The target is the core-binding domain of tyrosine recombinase XerC from Chlamydia caviae.

Target sequence: MISAFYAFLDYLKNIKTASPHTLRNYCIDLNSFKSFLEKQGELSPSSPICLLTKERKETELPFSLFTKDSVRLYVLELMQENKAKRTIKRRLSAIKSFSQYCI

Starting antibody Fv, with heavy (HC) and light (LC) chains each numbered sequentially: VH: QVQLVQSGAEVKKPGSSVKVSCKASGYIFYLFALSWVRQAPGQGLEYLGIINPKDGETNYNEKFKGRVTITADKSTSTAYMELSSLRSEDTAVYYCARGNIFYSFTGASLKVWGQGTMVTVSS VL: DVVMTQSPLSLPVTLGQPASISCRSSQSLLDSDGNNYLYWFQQRPGQSPRRLIYKASNRDSGVPDRFSGSGSGTDFTLKISRVEAEDVGVYYCMQSLQLPSTFGQGTKLEIK

Structure prediction before any mutation:
């Protein structure tokens, strides 16, 4: 799944020509979701996704953790952390865009 | 906050049954497997079984198969453990516990625990 | 069933000194996903068990950094770098690779 995150960000940068600001927002939002999935799967935490990093980890985050149920729990936890509704909506939008890319 | 709140202490006679409840709150109930564990006085922990509340699928420790029944009610976010044909050696504190993984439900990691329910079996 | 064997079963320790608890499984707990399905729990007197370590080496949130887990396969260790009075209790290892999950016998940690 980590390599898919980087492929999506490369696609946004090079094919969709997304602005640096847009790419940074996707990195923030996808890293939030990545950290949640690592915790949910009880995996060892890994380095944040960063476009400036040349090292790409390939095996630490299986796609089987990425389910509708995991996204629903993610939203509940964000609400319990008192995240603003705008922030929650932005993070969900980032996840939906990533999911559509992976089809 | 995730909580598991169990029913109160019970005193039972040999040969009877006991049903302990575990009410979950602070999370989406059917997404997580719930396990039952017991501890006899002065003894270690012993695993009884697990339920997937989404479909009701269970797996029991063979030691207790035939005497233990685990159920879940999604509408009340409550799991139940029933132990039949009680013996004095079934005197224990019974815990419900939830893992943190909801795909495949392998590896019951028992992150969140109920407060325990003392069940005393005496003649 | 996977047999979990702890040593020692009784561990008297002087305050501020290190403590080490061993856990051995009858079968490897290392899965094809690269994870060891081994867990450490603390049970203080009169309380429910509390998970300290998941998947051999990862501390749960709120667990002091003086607790660390290590090991792989069949041999695992829980270490406390400096024992505090609040660390008194019984420590259990548990495997969850195969159902039923199974626990070690427990290690009772006491202050000398």

All structures and binding changes here are computational predictions, not measurements.

## Trial 1

Categorise HC Y30H, I101M and F102G: predicted to be affinity-enhancing, affinity-reducing or affinity-neutral?

Result: Affinity-enhancing, making this the incumbent. The starting antibody has no reliable binding pose. Now HC His30 in CDR-H1 hydrogen-bonds to target Asp69. In CDR-H3, HC Met101 pairs backbones with target Gln40 and packs against Gln40, Leu65 and Ser70, while HC Gly102 makes no lasting contact. Individual contributions cannot be separated.

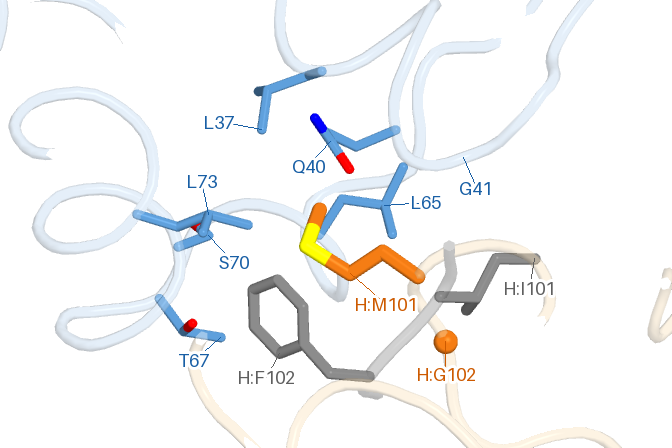
HC I101M and F102G near target Gln40, Leu65 and Ser70, with old side chains gray, new ones orange and target residues blue. Throughout, dashed lines are the polar contacts of just the one model drawn; the text follows the consensus of the predictions, so the two can differ.

## Trial 2

Say we engineer in HC G26I and I28M. Predicted gain, loss or no real change in binding?

Result: Loss. HC Gly26 grazes target Leu76 and Gln80, whereas isoleucine rests on Leu73. HC Met28 keeps its predecessor's target partners, Asp69, Arg72 and Leu73. Among other shifts, LC Lys55 loses its hydrogen bond to target Glu42's backbone, possibly outweighing the contacts gained.

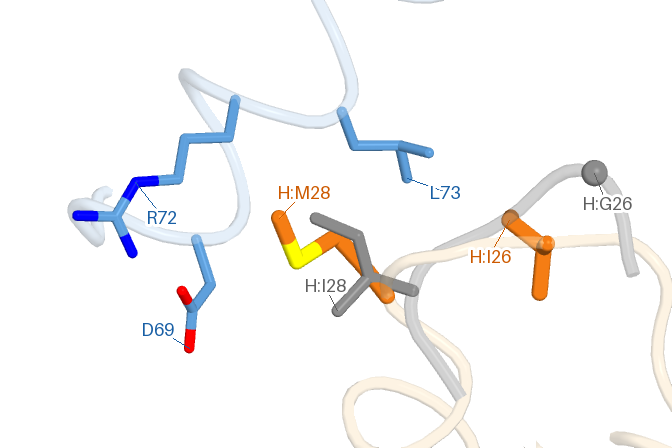
HC G26I and I28M beside target Asp69, Arg72 and Leu73.

## Trial 3

Any predicted binding penalty from HC L31K with LC Y54H?

Result: Yes, a large one, with no dependable pose. In the incumbent, HC Leu31 lies against target Asp69 and Leu73, and LC framework Tyr54 against Glu42. A charged lysine may suit that partly hydrophobic spot poorly, and histidine offers less surface than tyrosine.

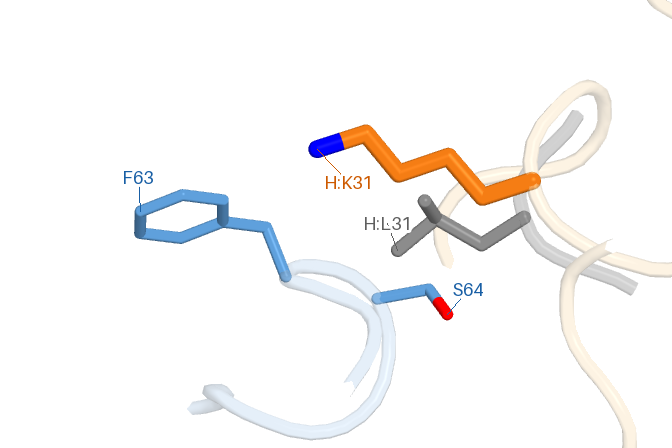
HC L31K near target Phe63 and Ser64, with the old binder overlaid on the new pose.

## Trial 4

Are HC G26W, H30Y, F32L and N100K together predicted to enhance, reduce or preserve affinity?

Result: Reduce it sharply, leaving the pose uncertain. The set replaces HC His30, which bonds to target Asp69, HC Phe32, which covers target Leu73, and HC Asn100, which meets target Gly41 and Glu42. Tryptophan also adds bulk at the interface's edge. Any could be responsible.

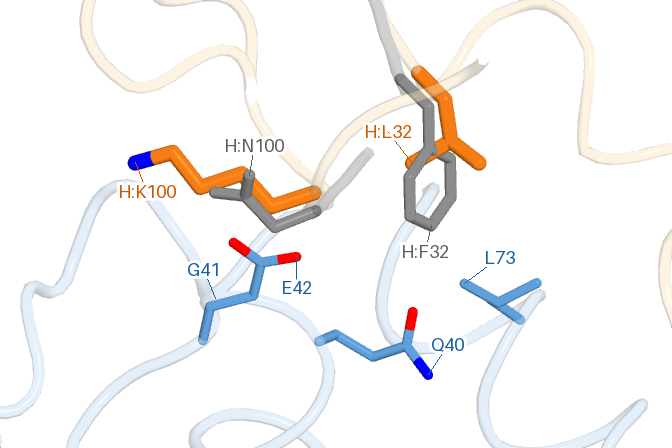
HC N100K and F32L with target Gly41, Glu42 and Leu73.

## Trial 5

Suppose we introduce HC H30K, N100R and M101F with LC Y54R. Does modelled binding rise, fall or hold?

Result: It falls steeply, and no convincing pose remains. Three positive side chains replace residues touching target Asp69 or Glu42, and a rigid ring replaces flexible HC Met101. Complementary charge apparently cannot compensate for the altered shapes.

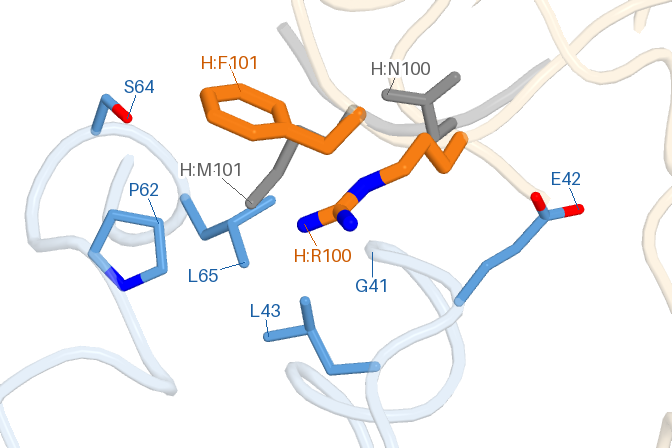
HC M101F and N100R near target Glu42 and Leu65, with the old binder overlaid on the new pose.

## Trial 6

Do HC G26V, I28D and L31R carry a computed binding penalty?

Result: Yes, a severe one, with no settled pose. HC Ile28 and Leu31 both pack against target Leu73 in the incumbent. Charging them probably spoils this hydrophobic contact, despite potential partners in target Arg72 and Asp69.

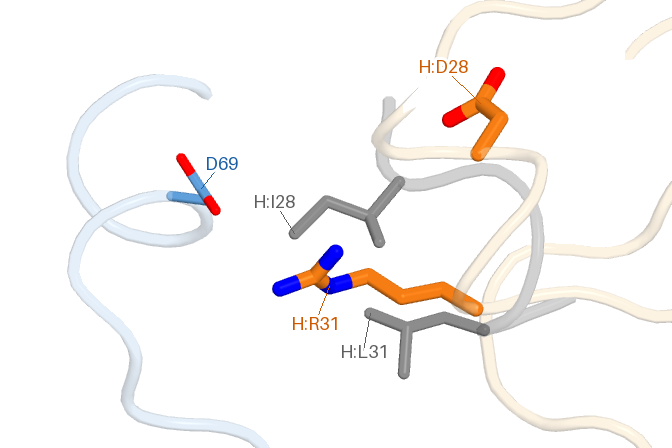
HC L31R and I28D near target Asp69, with the old binder overlaid on the new pose.

## Trial 7

Categorise the prediction for HC H30F with L31P: affinity-enhancing, affinity-reducing or affinity-neutral?

Result: Strongly affinity-reducing, without a reliable pose. Phenylalanine cannot reproduce histidine's hydrogen bond to target Asp69. Proline lacks leucine's reach toward target Leu73 and may distort CDR-H1.

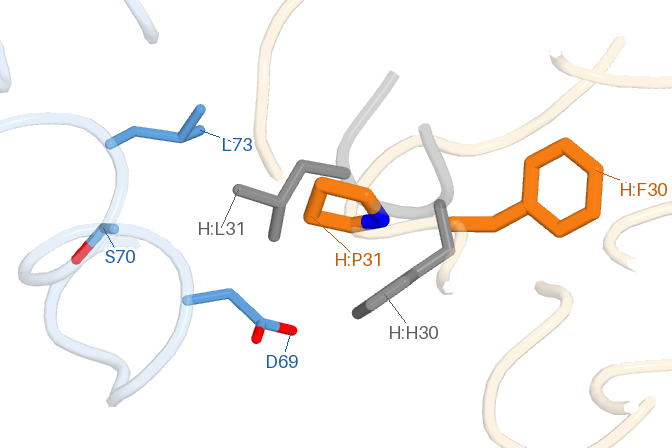
HC H30F and L31P beside target Asp69, Ser70 and Leu73.

## Trial 8

Say we make HC I28L, N100Q and M101F. Gain, loss or no real change in predicted binding?

Result: Loss, though a pose survives. HC Leu28 trades target Asp69 for Leu76, and HC Gln100 stays on target Gly41 and Glu42. HC Phe101 keeps the backbone bond to target Gln40 but loses Leu65.

Elsewhere, HC His30 loses its bond to target Asp69, and HC Leu31 leaves target Leu73. New hydrogen bonds to target Leu43, Ser44 and Gln80 seem insufficient compensation.

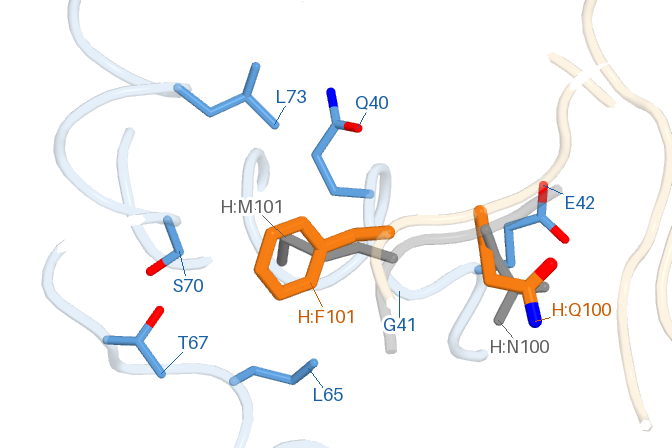
HC M101F and N100Q with target Gln40, Glu42 and Leu65.

## Trial 9

Any expected cost to binding from HC N100P with M101F?

Result: Yes, a heavy cost, and the pose becomes doubtful. HC Phe101 allows a pose in trial 8, so suspicion falls on proline, which may constrain the loop right beside its backbone bond to target Gln40.

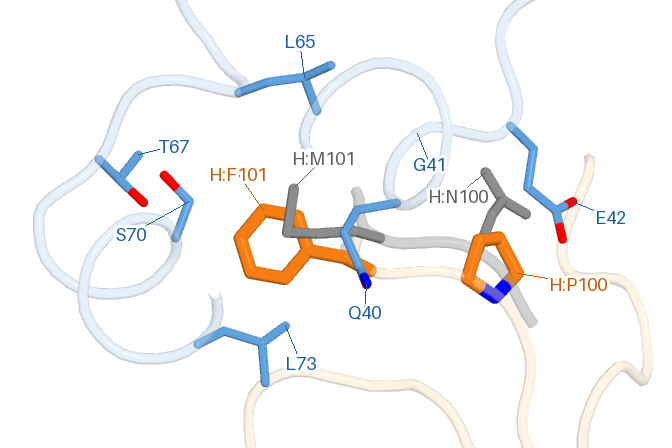
HC N100P and M101F near target Gln40, Gly41 and Glu42.

## Trial 10

Is HC L31N with S109Y enhancing, reducing or neutral for modelled affinity?

Result: Greatly reducing, with no clear pose. Asparagine puts a polar group where leucine meets target Leu73. In CDR-H3, HC Ser109 hydrogen-bonds to target Glu42, and tyrosine's hydroxyl probably extends too far to substitute.

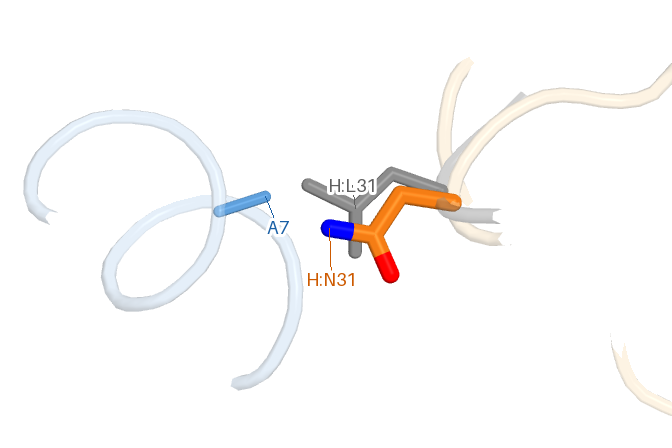
HC L31N near target Ala7, with the old binder overlaid on the new pose.

## Trial 11

Suppose we combine HC S109R with LC N35Y. Is binding predicted to strengthen, weaken or hold?

Result: Weaken markedly, with no trustworthy pose. Arginine could pair with target Glu42, but may not fit serine's space. Tyrosine may also crowd CDR-L1, where LC Asn35 only brushes target Ser44.

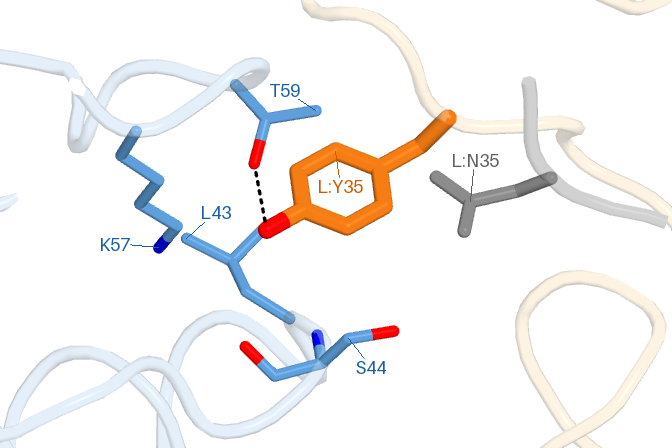
LC N35Y among target Leu43, Ser44, Lys57 and Thr59.

## Trial 12

Any predicted binding penalty from HC N52D with N100A?

Result: None; it's a bonus, and this becomes the incumbent. HC Ala100 retains asparagine's packing against target Gly41 and Glu42, suggesting a small side chain suffices. HC Tyr103 gains a hydrogen bond to target Gly41's backbone. HC position 52, in CDR-H2, has no stable contact before or after, but could contribute indirectly.

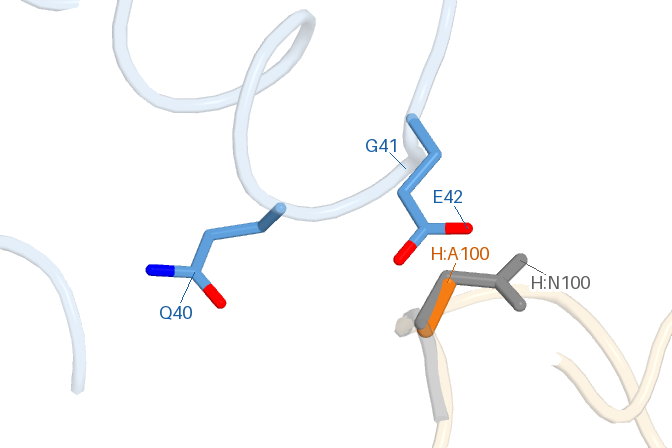
HC N100A beside target Gln40, Gly41 and Glu42.

## Trial 13

Categorise HC Y103P and F105I with LC S101I: enhancing, reducing or neutral for computed affinity?

Result: About neutral, so the incumbent stays. Proline gives up HC Tyr103's bond to target Gly41, suggesting that bond is dispensable. The other positions, in CDR-H3 and CDR-L3, have no persistent target contact either way.

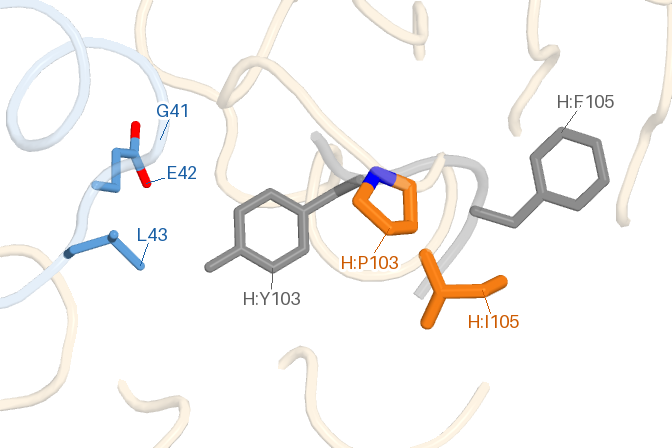
HC Y103P and F105I near target Gly41, Glu42 and Leu43.

## Trial 14

Say we engineer in HC L34I and M101I. Predicted gain, loss or no real change?

Result: A large loss, leaving no credible pose. HC Leu34 makes no regular target contact, so the reversion at HC 101 is the likelier cause. Branched isoleucine may lack methionine's reach toward target Leu65 and Ser70, or hinder backbone pairing with Gln40.

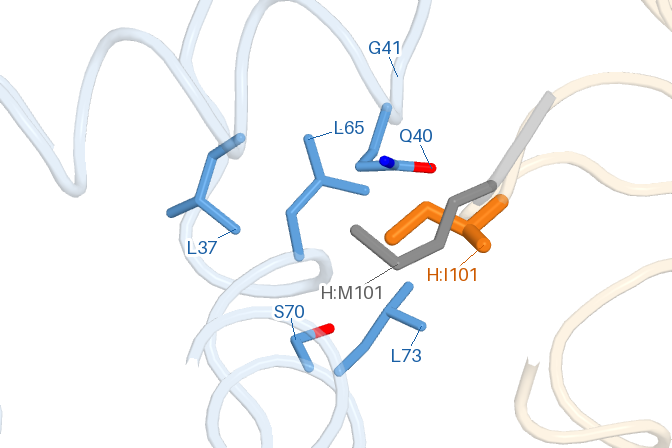
HC M101I with target Gln40, Leu65 and Ser70.

## Trial 15

Any modelled binding penalty from HC L34I, Y103P and G107H with LC L97T?

Result: None; predicted binding improves, giving a new incumbent. HC Pro103 exchanges tyrosine's bond to target Gly41 for a faint touch on Ser64 and Leu65. The other positions lack sustained contacts before and after, so contacts do not explain the gain. Tolerance of HC Ile34 here further implicates M101I in trial 14.

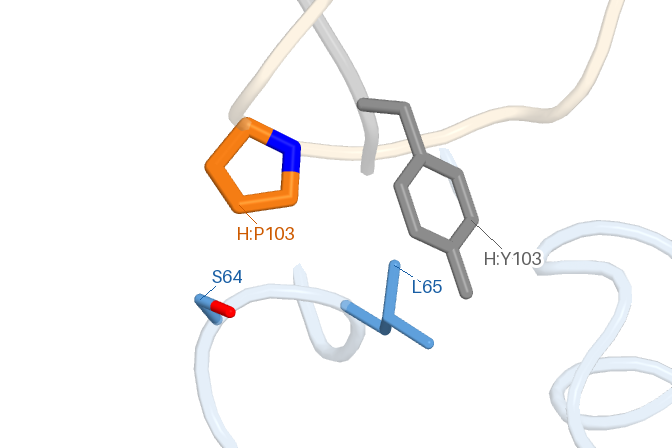
HC Y103P near target Ser64 and Leu65, with the old binder overlaid on the new pose.

## Trial 16

Are HC H30N and L31Y with LC S61D expected to enhance, reduce or preserve affinity?

Result: Reduce it greatly, with the pose unresolved. Asparagine may miss histidine's bond to target Asp69, and tyrosine may crowd target Leu73. LC Ser61, in CDR-L2, only skims target Lys39, and adding an opposite charge there does not rescue the set.

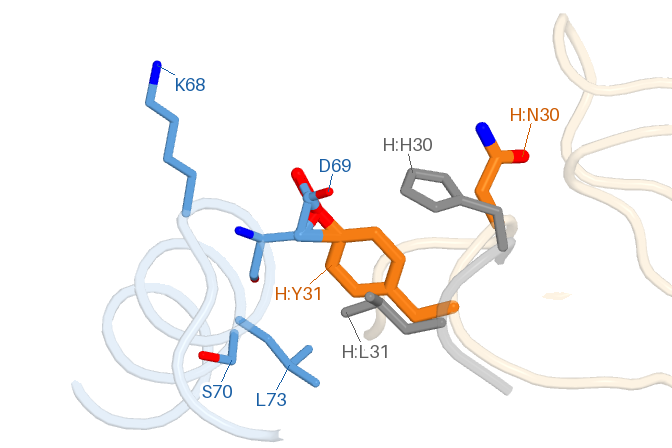
HC H30N and L31Y beside target Asp69 and Leu73.

## What the predictions favor

The best design comes from trial 15 and carries HC Y30H, L34I, N52D, N100A, I101M, F102G, Y103P and G107H, plus LC L97T. Its predicted binding is far better than the start's, with moderate confidence in the interface.

Final sequence: VH: QVQLVQSGAEVKKPGSSVKVSCKASGYIFHLFAISWVRQAPGQGLEYLGIIDPKDGETNYNEKFKGRVTITADKSTSTAYMELSSLRSEDTAVYYCARGAMGPSFTHASLKVWGQGTMVTVSS VL: DVVMTQSPLSLPVTLGQPASISCRSSQSLLDSDGNNYLYWFQQRPGQSPRRLIYKASNRDSGVPDRFSGSGSGTDFTLKISRVEAEDVGVYYCMQSTQLPSTFGQGTKLEIK

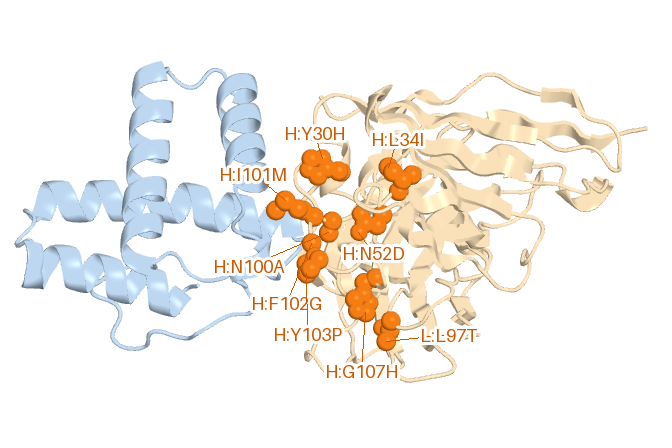
The final complex, with the target pale blue, the binder pale orange and side chains differing from the start as orange spheres.

On the target helix bearing Asp69 and Leu73, the predictions favor hydrophobic HC Ile28, Leu31 and Phe32, with HC His30 supplying a hydrogen bond. Along target Gln40 to Glu42, they favor small HC Ala100 and flexible HC Met101, which pairs backbones and reaches target Leu65 and Ser70.

Target Glu42 takes a hydrogen bond from small, polar HC Ser109, packing from aromatic LC Tyr54 and a salt bridge from LC Arg51. LC Lys55 bonds to that glutamate's backbone and forms a salt bridge with target Glu60, which also hydrogen-bonds to LC Asn35.

The predictions discourage replacing HC His30 or Leu31, and placing long side chains or proline at HC 100, isoleucine or phenylalanine at HC 101, or bulk at HC 109. Nor do they reward adding lysine or arginine merely because an acidic residue lies nearby. Each warning is inferred from mutations made in combination.